# Nanobody replacements against bacterial ribosomal protein uS9

The target was the bacterial small ribosomal subunit protein uS9: MNTISGRRKEATAVVRLTKGTGVVTVNKKSIDEYFGRDVAKMIVRQPLVLTKNAEAYDVDAKVQGGGSFGQAGAIRLAISKALLEENPELRAELKKAGYLTRDSRVKERKKVGLKKARKSPQFSKR

The starting nanobody, numbered sequentially along the chain: QVQLVESGGGLVQAGGSLRLSCTASGRTSSIRQTAWFRQAPGKEREFLATVILIGDSIYYMDSVKGRFTISRDKGKNTVYLQMDSLKPEDTAVYYCTAGSQGNLFSFYWGQGTQVTVSS

Here is the predicted structure of the unmutated complex.
């Protein structure tokens, strides 16, 4: 029943897990209404699917800030932490999957276009 | 990097069945999750089902639960989507995707395979 928070860059999420049937609500909307058909709702479900709890708990999430992927990542982290409160033996599995860390982006997007500096587009017009 | 190739699409009458395949090549040892999406013309890509490879944990969205089944052939790096009781609303391009552990931004996508269900 505890409220558990997660953070991913500019996005902040708090979640509450309760025993249930797998209903996921985000900001008072169903996950389908909130994220639509986006990959984001697959991301949010990852820790529940991994631990075979996708139909064991209901999730009530509140999230703000960031974009869709950031919000999904924040919620995923919060769900993973909440699962640990319910069952600490899940720690190794969740950590191995990478669901307990704030994932870093692979590359640093330096200010994008302003300095796209290399005006030599790959291909010389051949 | 990882390349995914879907196959098995085609034309089928309503009520019929198809089995889609998603075969991975390249650095396949980094794959931790495979998922199926579909996209009908003019619509957003729709998530259908996924398998997390460690433990074979599978999840289906309600729109396909009971009709679609994921299975795997670990030796062939292939994930299947068995689609039964097909409806015209299932007409779409079907994509598989594969992701590594925890990464939100590195989903590899196949080219898609067309499924057309005639009424």
């Amino acid at each position: 029943m505890n409220t558990i928070s997660g953070r991913r860059k500019e996005a902040t999420a708090v979640v509450r897990l309760t025993k249930g049937t797998g209903v996921v609500t985000v900001n008072k909307k169903s996950i389908d209404e909130y994220f639509g058909r986006d990959v984001a709702k697959m991301i949010v479900r990852q820790p529940l699917v991994l631990t075979k709890n996708a139909e064991a708990y209901d999730v009530d999430a509140k999230v703000q800030g960031g974009g869709s992927f950031g919000q999904a990542g924040a919620i995923r982290l919060a769900i993973s932490k909440a699962l640990l409160e319910e069952n600490p033996e899940l720690r190794a599995e969740l950590k191995k999957a990478g669901y307990l860390t704030r994932d870093s982006r692979v590359k640093e997007r330096k200010k994008v276009g302003l300095k796209k500096a290399r005006k030599s587009p790959q291909f010389s017009k051949r | 990097q990882v390349q995914l190739v879907e196959s098995g699409g085609g034309l089928v009458q309503a009520g019929g069945s198809l089995r889609l395949s998603c075969t991975a090549s390249g650095r396949t040892s980094s794959i931790r999750q495979t998922a199926w999406f579909r996209q009908a013309p003019g619509k957003e890509r729709e998530f259908l089902a996924t398998v997390i490879l460690i433990g074979d944990s599978i999840y289906y969205m309600d729109s396909v639960k009971g009709r679609f089944t994921i299975s795997r052939d670990k030796g062939k790096n292939t994930v299947y989507l068995q689609m039964d009781s097909l409806k015209p609303e299932d007409t779409a391009v079907y994509y598989c995707t594969a992701g590594s552990q925890g990464n939100l931004f590195s989903f590899y996508w196949g080219q898609g395979t067309q499924v057309t269900v005639s009424s």

All structures and binding effects here were computed, not measured.

## CDR2 and CDR3 at the target's helices

Ser57→Gln + Leu104→Phe: probably a far worse binder. Originally, CDR2's Ser57 hydrogen-bonded to the target's Lys52 and the backbone of Val49 and Leu50, while CDR3's Leu104 lay against target Arg8 and Ile43. The mutant had no reliable docking position. Either larger side chain may have crowded its site.

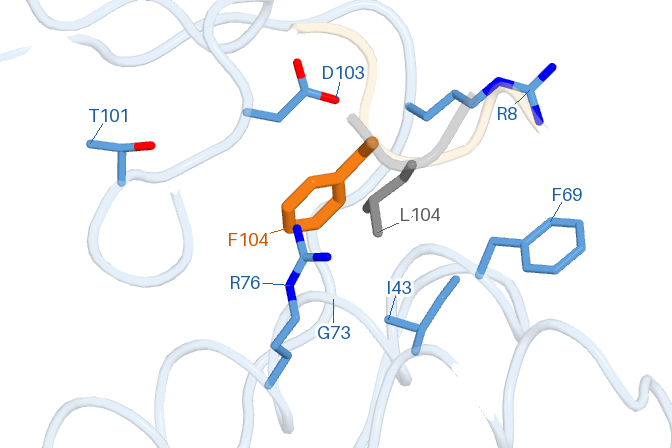
Leu104→Phe near target Arg8, Ile43 and Phe69, with the old side chain gray, the new one orange and target residues blue. These views use one predicted model apiece and draw its polar contacts as dashes; the discussion ignores those that don't recur across predictions.

Modelling of Gln33→Leu + Ser57→Thr placed it far below the parent sequence, still the starting design. Leucine could not reproduce the hydrogen bond from CDR1's Gln33 to target Gln46. Threonine kept serine's hydroxyl but added a methyl group, possibly too close to the target backbone. No convincing complex emerged to distinguish these explanations.

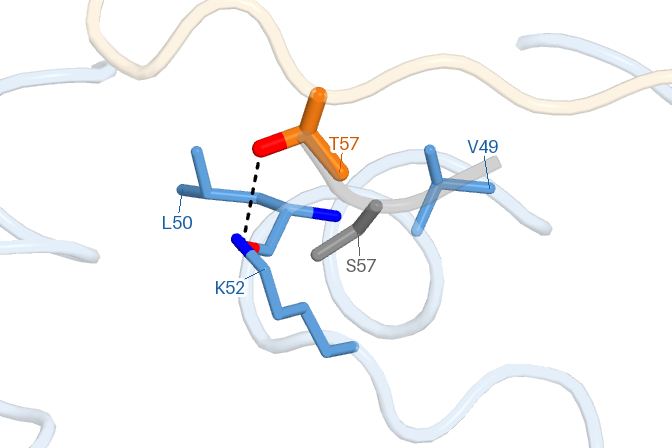
Ser57→Thr beside target Val49, Leu50 and Lys52.

The Gly55→Asn + Leu104→Ile mutant's predicted affinity increased. Gly55 had offered only a backbone hydrogen bond to target Lys52, whereas Asn55 bonded to the target's Leu50 backbone and Glu93. Ile104 kept target Ile43 and exchanged Arg8 for Phe69, a suitable neighbour for a branched hydrocarbon. The binder's Ile54 also reached target Ala97. Either replacement could have helped, and both entered the parent sequence.

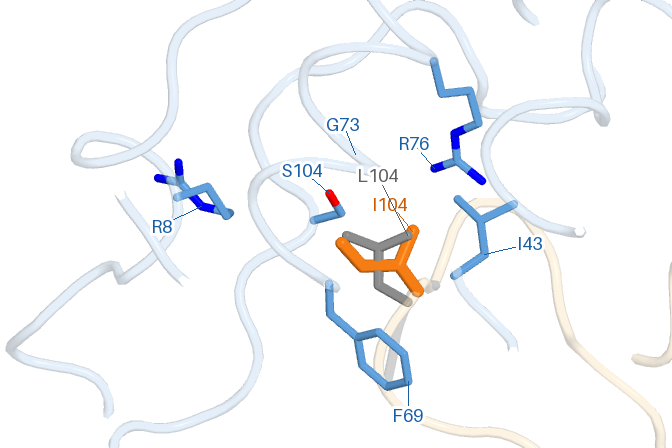
Leu104→Ile among target Arg8, Ile43, Phe69 and Gly73.

Here Asn55→Gln + Gly102→Ser lowered predicted binding. The longer Gln55 still bonded to target Glu93 but lost the Leu50 backbone bond. In CDR3, Gly102 had used its backbone to bond with target Arg76 and Ala97, and serine preserved only the Arg76 link. The binder's Phe107 also lost target Val39 and Ile43. Both replacements seemed to disturb closely spaced polar contacts.

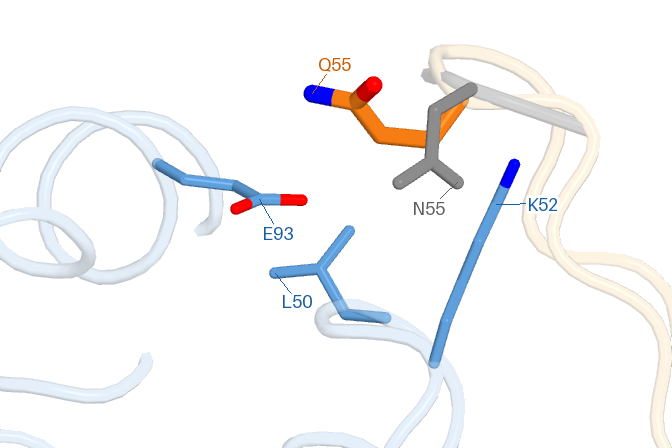
Asn55→Gln near target Leu50, Lys52 and Glu93.

As for Phe105→Asp + Phe107→Trp, modelled binding was about the same. Asp105 traded ring contact with target Phe69 for salt bridges to Arg8 and Lys9. Trp107 still covered target Val39 and Met42 but no longer met Ile43. Charge pairing may have offset the lost packing, and the parent sequence stayed unchanged.

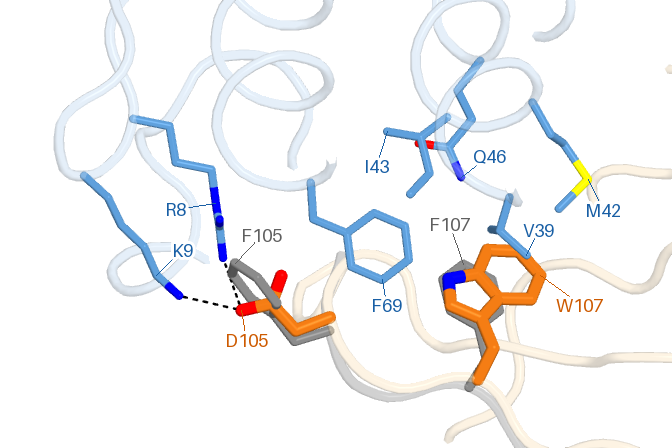
Phe105→Asp + Phe107→Trp with target Arg8, Lys9, Val39, Met42, Ile43 and Phe69.

## The target's surface around Leu50, Glu93 and Ala97

Predicted binding after Asn55→Tyr + Ile58→Tyr deteriorated. Tyr55 rested against target Leu50 and Glu93 without asparagine's hydrogen bonds, while either residue at binder position 58 only grazed target Val49. The binder's Ser57 and Gly102 also lost their bonds to the target backbone at Val49 and Ala97, respectively. Ring packing appeared a poor substitute for these polar links.

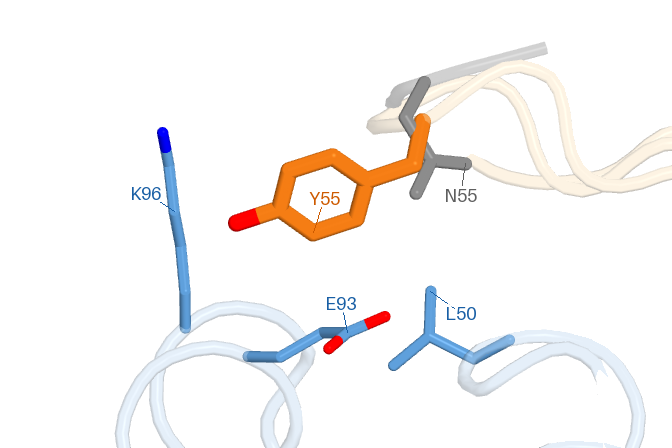
Asn55→Tyr near target Leu50, Glu93 and Lys96, with the old binder overlaid on the new pose.

Ile54→Leu + Gln101→Arg: probably a better binder. Leu54 retained isoleucine's contacts with target Lys96 and Ala97 and added Leu50. Gln101 had bonded to the target's Lys96 backbone; Arg101 reached that of Lys95 too, and its packing moved from Ala97 to Gly98. Arginine's long hydrogen-bond donor plausibly suited the carbonyls at this helix end. Both replacements were carried forward, their separate contributions unknown.

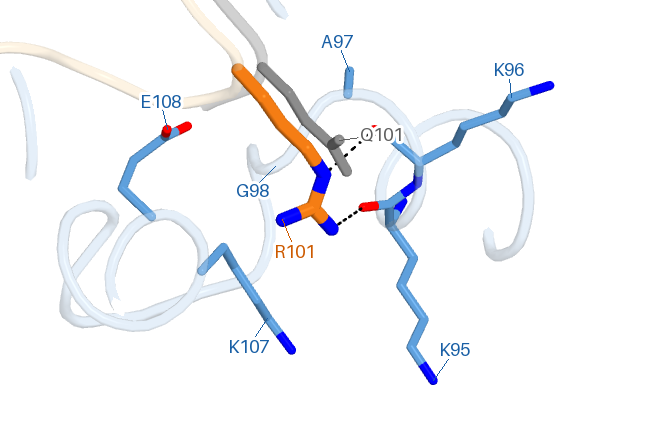
Gln101→Arg beside target Lys95, Lys96, Ala97 and Gly98.

## The target's Arg76 region and the CDR2 edge

Evaluation of Gly102→Arg + Ile104→Gly put its predicted binding below the parent sequence. Arg102 made no lasting target contact, forfeiting glycine's bonds to Arg76 and Ala97. In this parent, Ile104 sat against target Arg8, Ile43 and Gly73, but Gly104 only brushed Ile43. The loop had probably lost both a close backbone approach and a hydrophobic anchor.

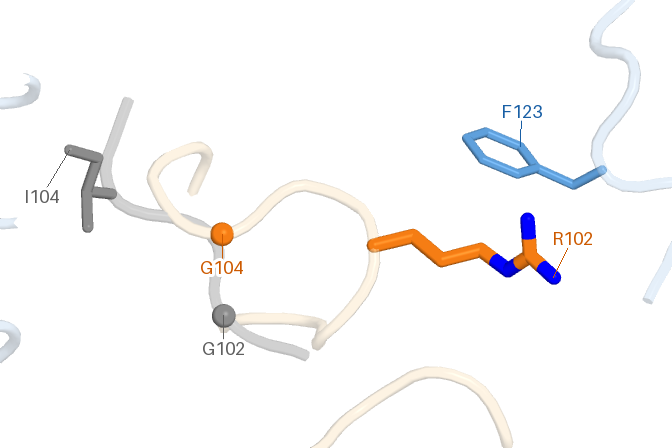
Gly102→Arg + Ile104→Gly with target Phe123, the old binder overlaid on the new pose.

The Asn55→Thr + Asn103→His mutant's computed affinity fell sharply. Thr55 kept the bond to the target's Leu50 backbone and gained one through its own backbone to Lys52, but no longer bonded to Glu93. CDR3's Asn103 had only skimmed target Arg76, and His103 did likewise at Arg105. These modest contact changes did not explain so large a drop.

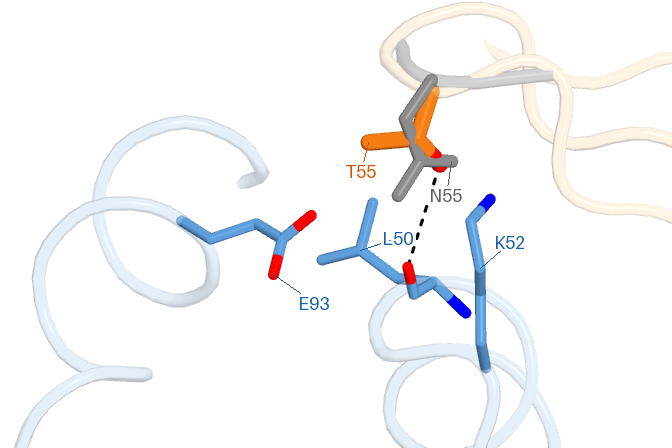
Asn55→Thr near target Leu50, Lys52 and Glu93, with the old binder overlaid on the new pose.

Here Tyr59→Gln + Arg101→Thr greatly lowered predicted binding. CDR2's Tyr59 had hydrogen-bonded to target Arg45 and covered Arg45, Val49 and Ala54. Gln59 kept Val49 but otherwise turned to Met42. The short Thr101 touched target Tyr99 and lost arginine's bonds to the Lys95 and Lys96 backbone. The binder shifted, and its Gln33 and Ile52 lost packing against target Gln46, suggesting that one or both original side chains had held it in place.

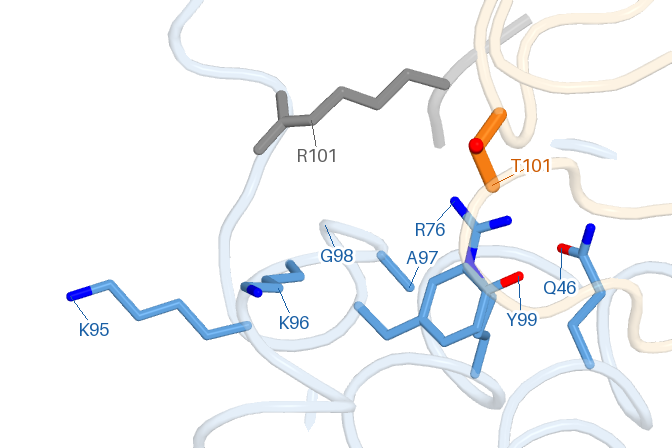
Arg101→Thr near target Lys95, Lys96, Gly98 and Tyr99.

With Ser100→Gly + Gly102→Asn, modelled binding suffered. Binder position 100 had no stable target contact before or after. Asn102 had none either, losing the bonds to target Arg76 and Ala97. A side chain here may have blocked the loop's close approach, though extra flexibility from Gly100 could also have mattered.

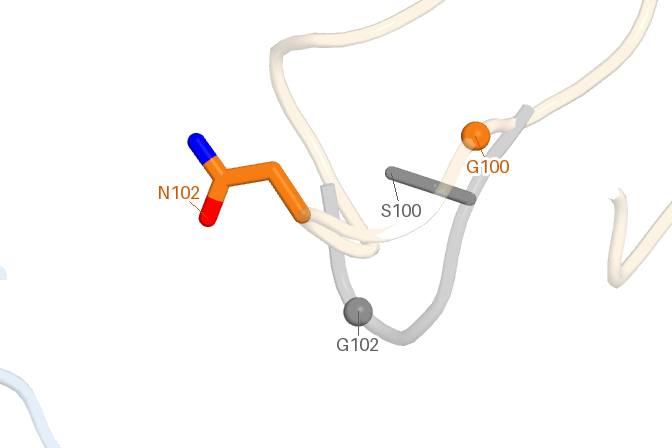
Ser100→Gly + Gly102→Asn, with the old binder overlaid on the new pose and no target residue near enough to draw.

Expected binding after Asn55→Ile + Phe105→Tyr deteriorated severely. Isoleucine's side chain could not supply asparagine's bonds to target Leu50 and Glu93, and tyrosine added a hydroxyl to a ring that had lain against target Lys9 and Phe69. With no dependable pose, the cause remained uncertain.

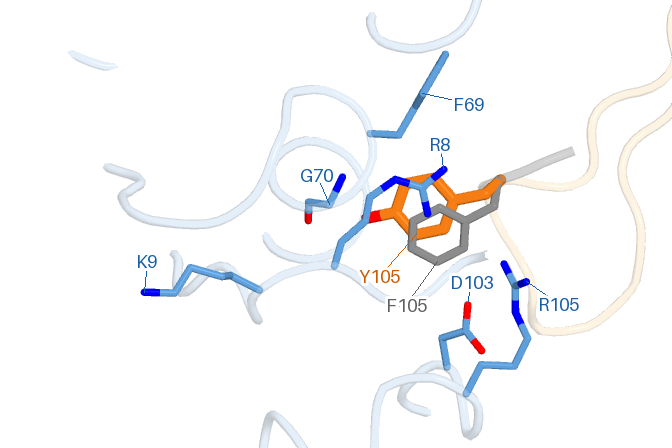
Phe105→Tyr near target Arg8, Lys9 and Phe69.

Asn55→Arg + Ser57→Asp: probably a far worse binder. Opposite charges near target Glu93 and Lys52 might have looked attractive, but no credible complex was found. Both original residues had donated hydrogen bonds to the target backbone. Aspartate's carboxylate could not do that, and arginine was perhaps too long.

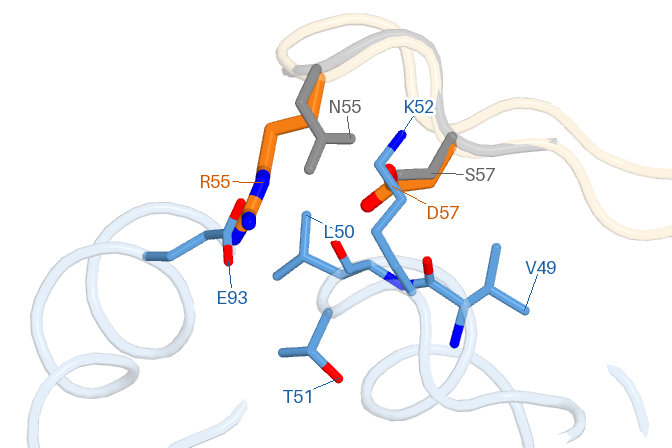
Asn55→Arg + Ser57→Asp near target Val49, Leu50, Lys52 and Glu93, with the mutant overlaid on the earlier pose.

## CDR3 along the target's Lys9, Met42 and Phe69

Modelling of Phe105→Asp + Phe107→Trp, now alongside Leu54 and Arg101, placed it above the parent sequence. Phe105 had packed against target Lys9 and Phe69; Asp105 formed a salt bridge with Lys9 and this time kept Phe69. Trp107 again held target Val39 and Met42 while losing Ile43. The binder's Ala35, Asn103 and Ile104 also gained contacts with target Met42, Arg76 and Phe69, respectively. The new background may have seated the loop better for this previously neutral pair, which joined the parent sequence.

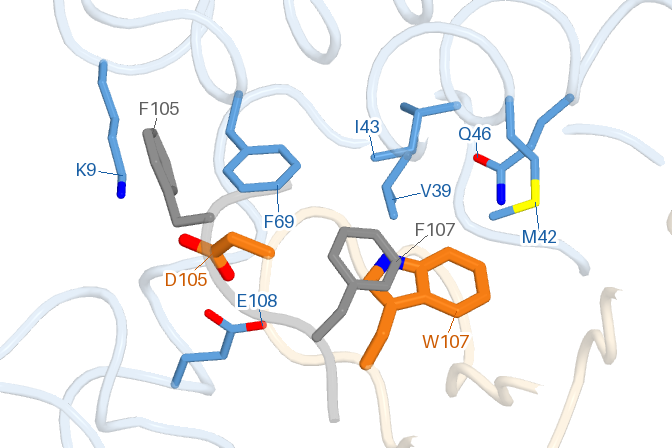
Phe105→Asp + Phe107→Trp with target Lys9, Val39, Met42 and Phe69.

The Ala35→Met + Ile104→Asn mutant's predicted affinity decreased steeply. CDR1's Ala35 had touched target Met42, and methionine reached Val39 too. However, the binder shifted, and its framework Phe37 left target Asp38 and Met42. Polar Asn104 retained only target Phe69, losing Arg8, Ile43 and Arg76. Crowding at binder position 35, loss of hydrophobic packing at 104, or both could have been responsible.

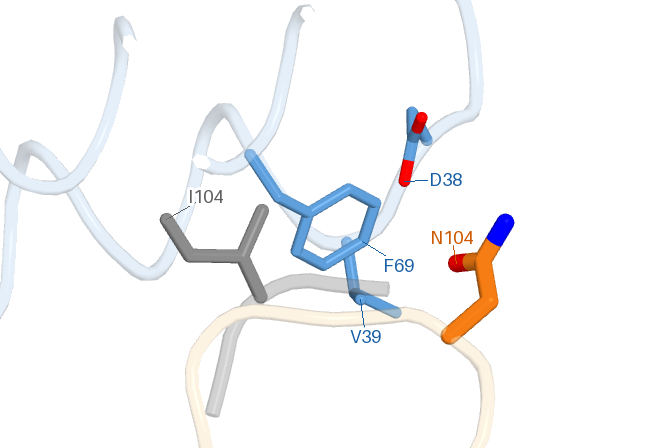
Ile104→Asn with target Asp38, Val39 and Phe69, the old binder overlaid on the new pose.

Here Arg101→Glu + Gly102→Ile lowered computed binding. Glutamate removed a like-charge pairing with target Lys107 but could not donate arginine's bonds to the Lys95 and Lys96 backbone. Ile102 lost the bonds to target Arg76 and Ala97, and both new residues only grazed the surface. Backbone hydrogen bonding seemed to outweigh charge matching, and the mutant was not retained.

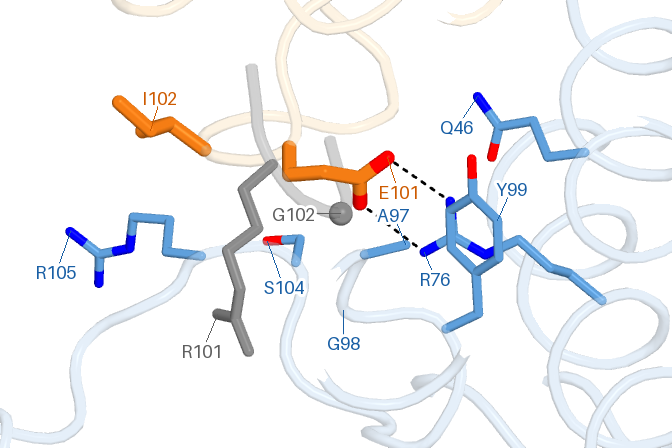
Arg101→Glu + Gly102→Ile near target Arg76, Ala97, Gly98 and Ser104.

## What the predictions favored against uS9

The best design combined Ile54→Leu + Gly55→Asn + Gln101→Arg + Leu104→Ile + Phe105→Asp + Phe107→Trp. It had a confidently modelled interface and was predicted to bind far better than the starting nanobody.

Its sequence: QVQLVESGGGLVQAGGSLRLSCTASGRTSSIRQTAWFRQAPGKEREFLATVILLNDSIYYMDSVKGRFTISRDKGKNTVYLQMDSLKPEDTAVYYCTAGSRGNIDSWYWGQGTQVTVSS

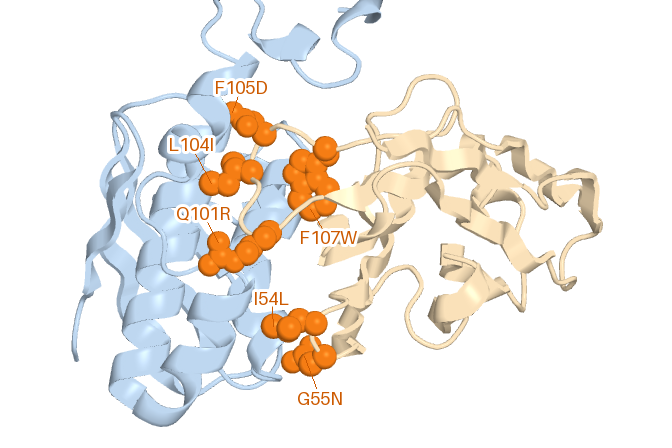
The whole final complex, with the target pale blue, the binder pale orange and side chains differing from the start shown as orange spheres.

Because replacements came in pairs, preferences at single positions remained inferences. In CDR2, the predictions favored compact hydrogen-bond donors, Asn55 and Ser57, against the target's Val49–Leu50 backbone, Glu93 and Lys52. Hydrophobic Ile52 and Leu54 packed nearby, and aromatic Tyr59 covered target Arg45. CDR1's Gln33 supplied an amide partner for target Gln46.

In CDR3, they favored a long donor, Arg101, for the target's Lys95–Lys96 backbone, and glycine at 102 for close approach to target Arg76 and Ala97. Binder position 104 suited an aliphatic side chain against target Ile43 and Phe69. Asp105 opposite target Lys9, paired with Trp107, helped only in the later background. The target's Val39–Met42 patch was covered by the binder's aromatic Phe37, Phe47, Trp107 and Trp109, plus the small Ala35. Framework Arg45 and Lys65 added salt bridges to target Asp38 and Glu55.

The predictions argued against enlarging binder Ser57 or Gly102, replacing Asn55, shortening Arg101, or putting glycine, asparagine or phenylalanine at 104. Added bulk or complementary charge generally fared poorly when it cost a hydrogen bond to the target's backbone.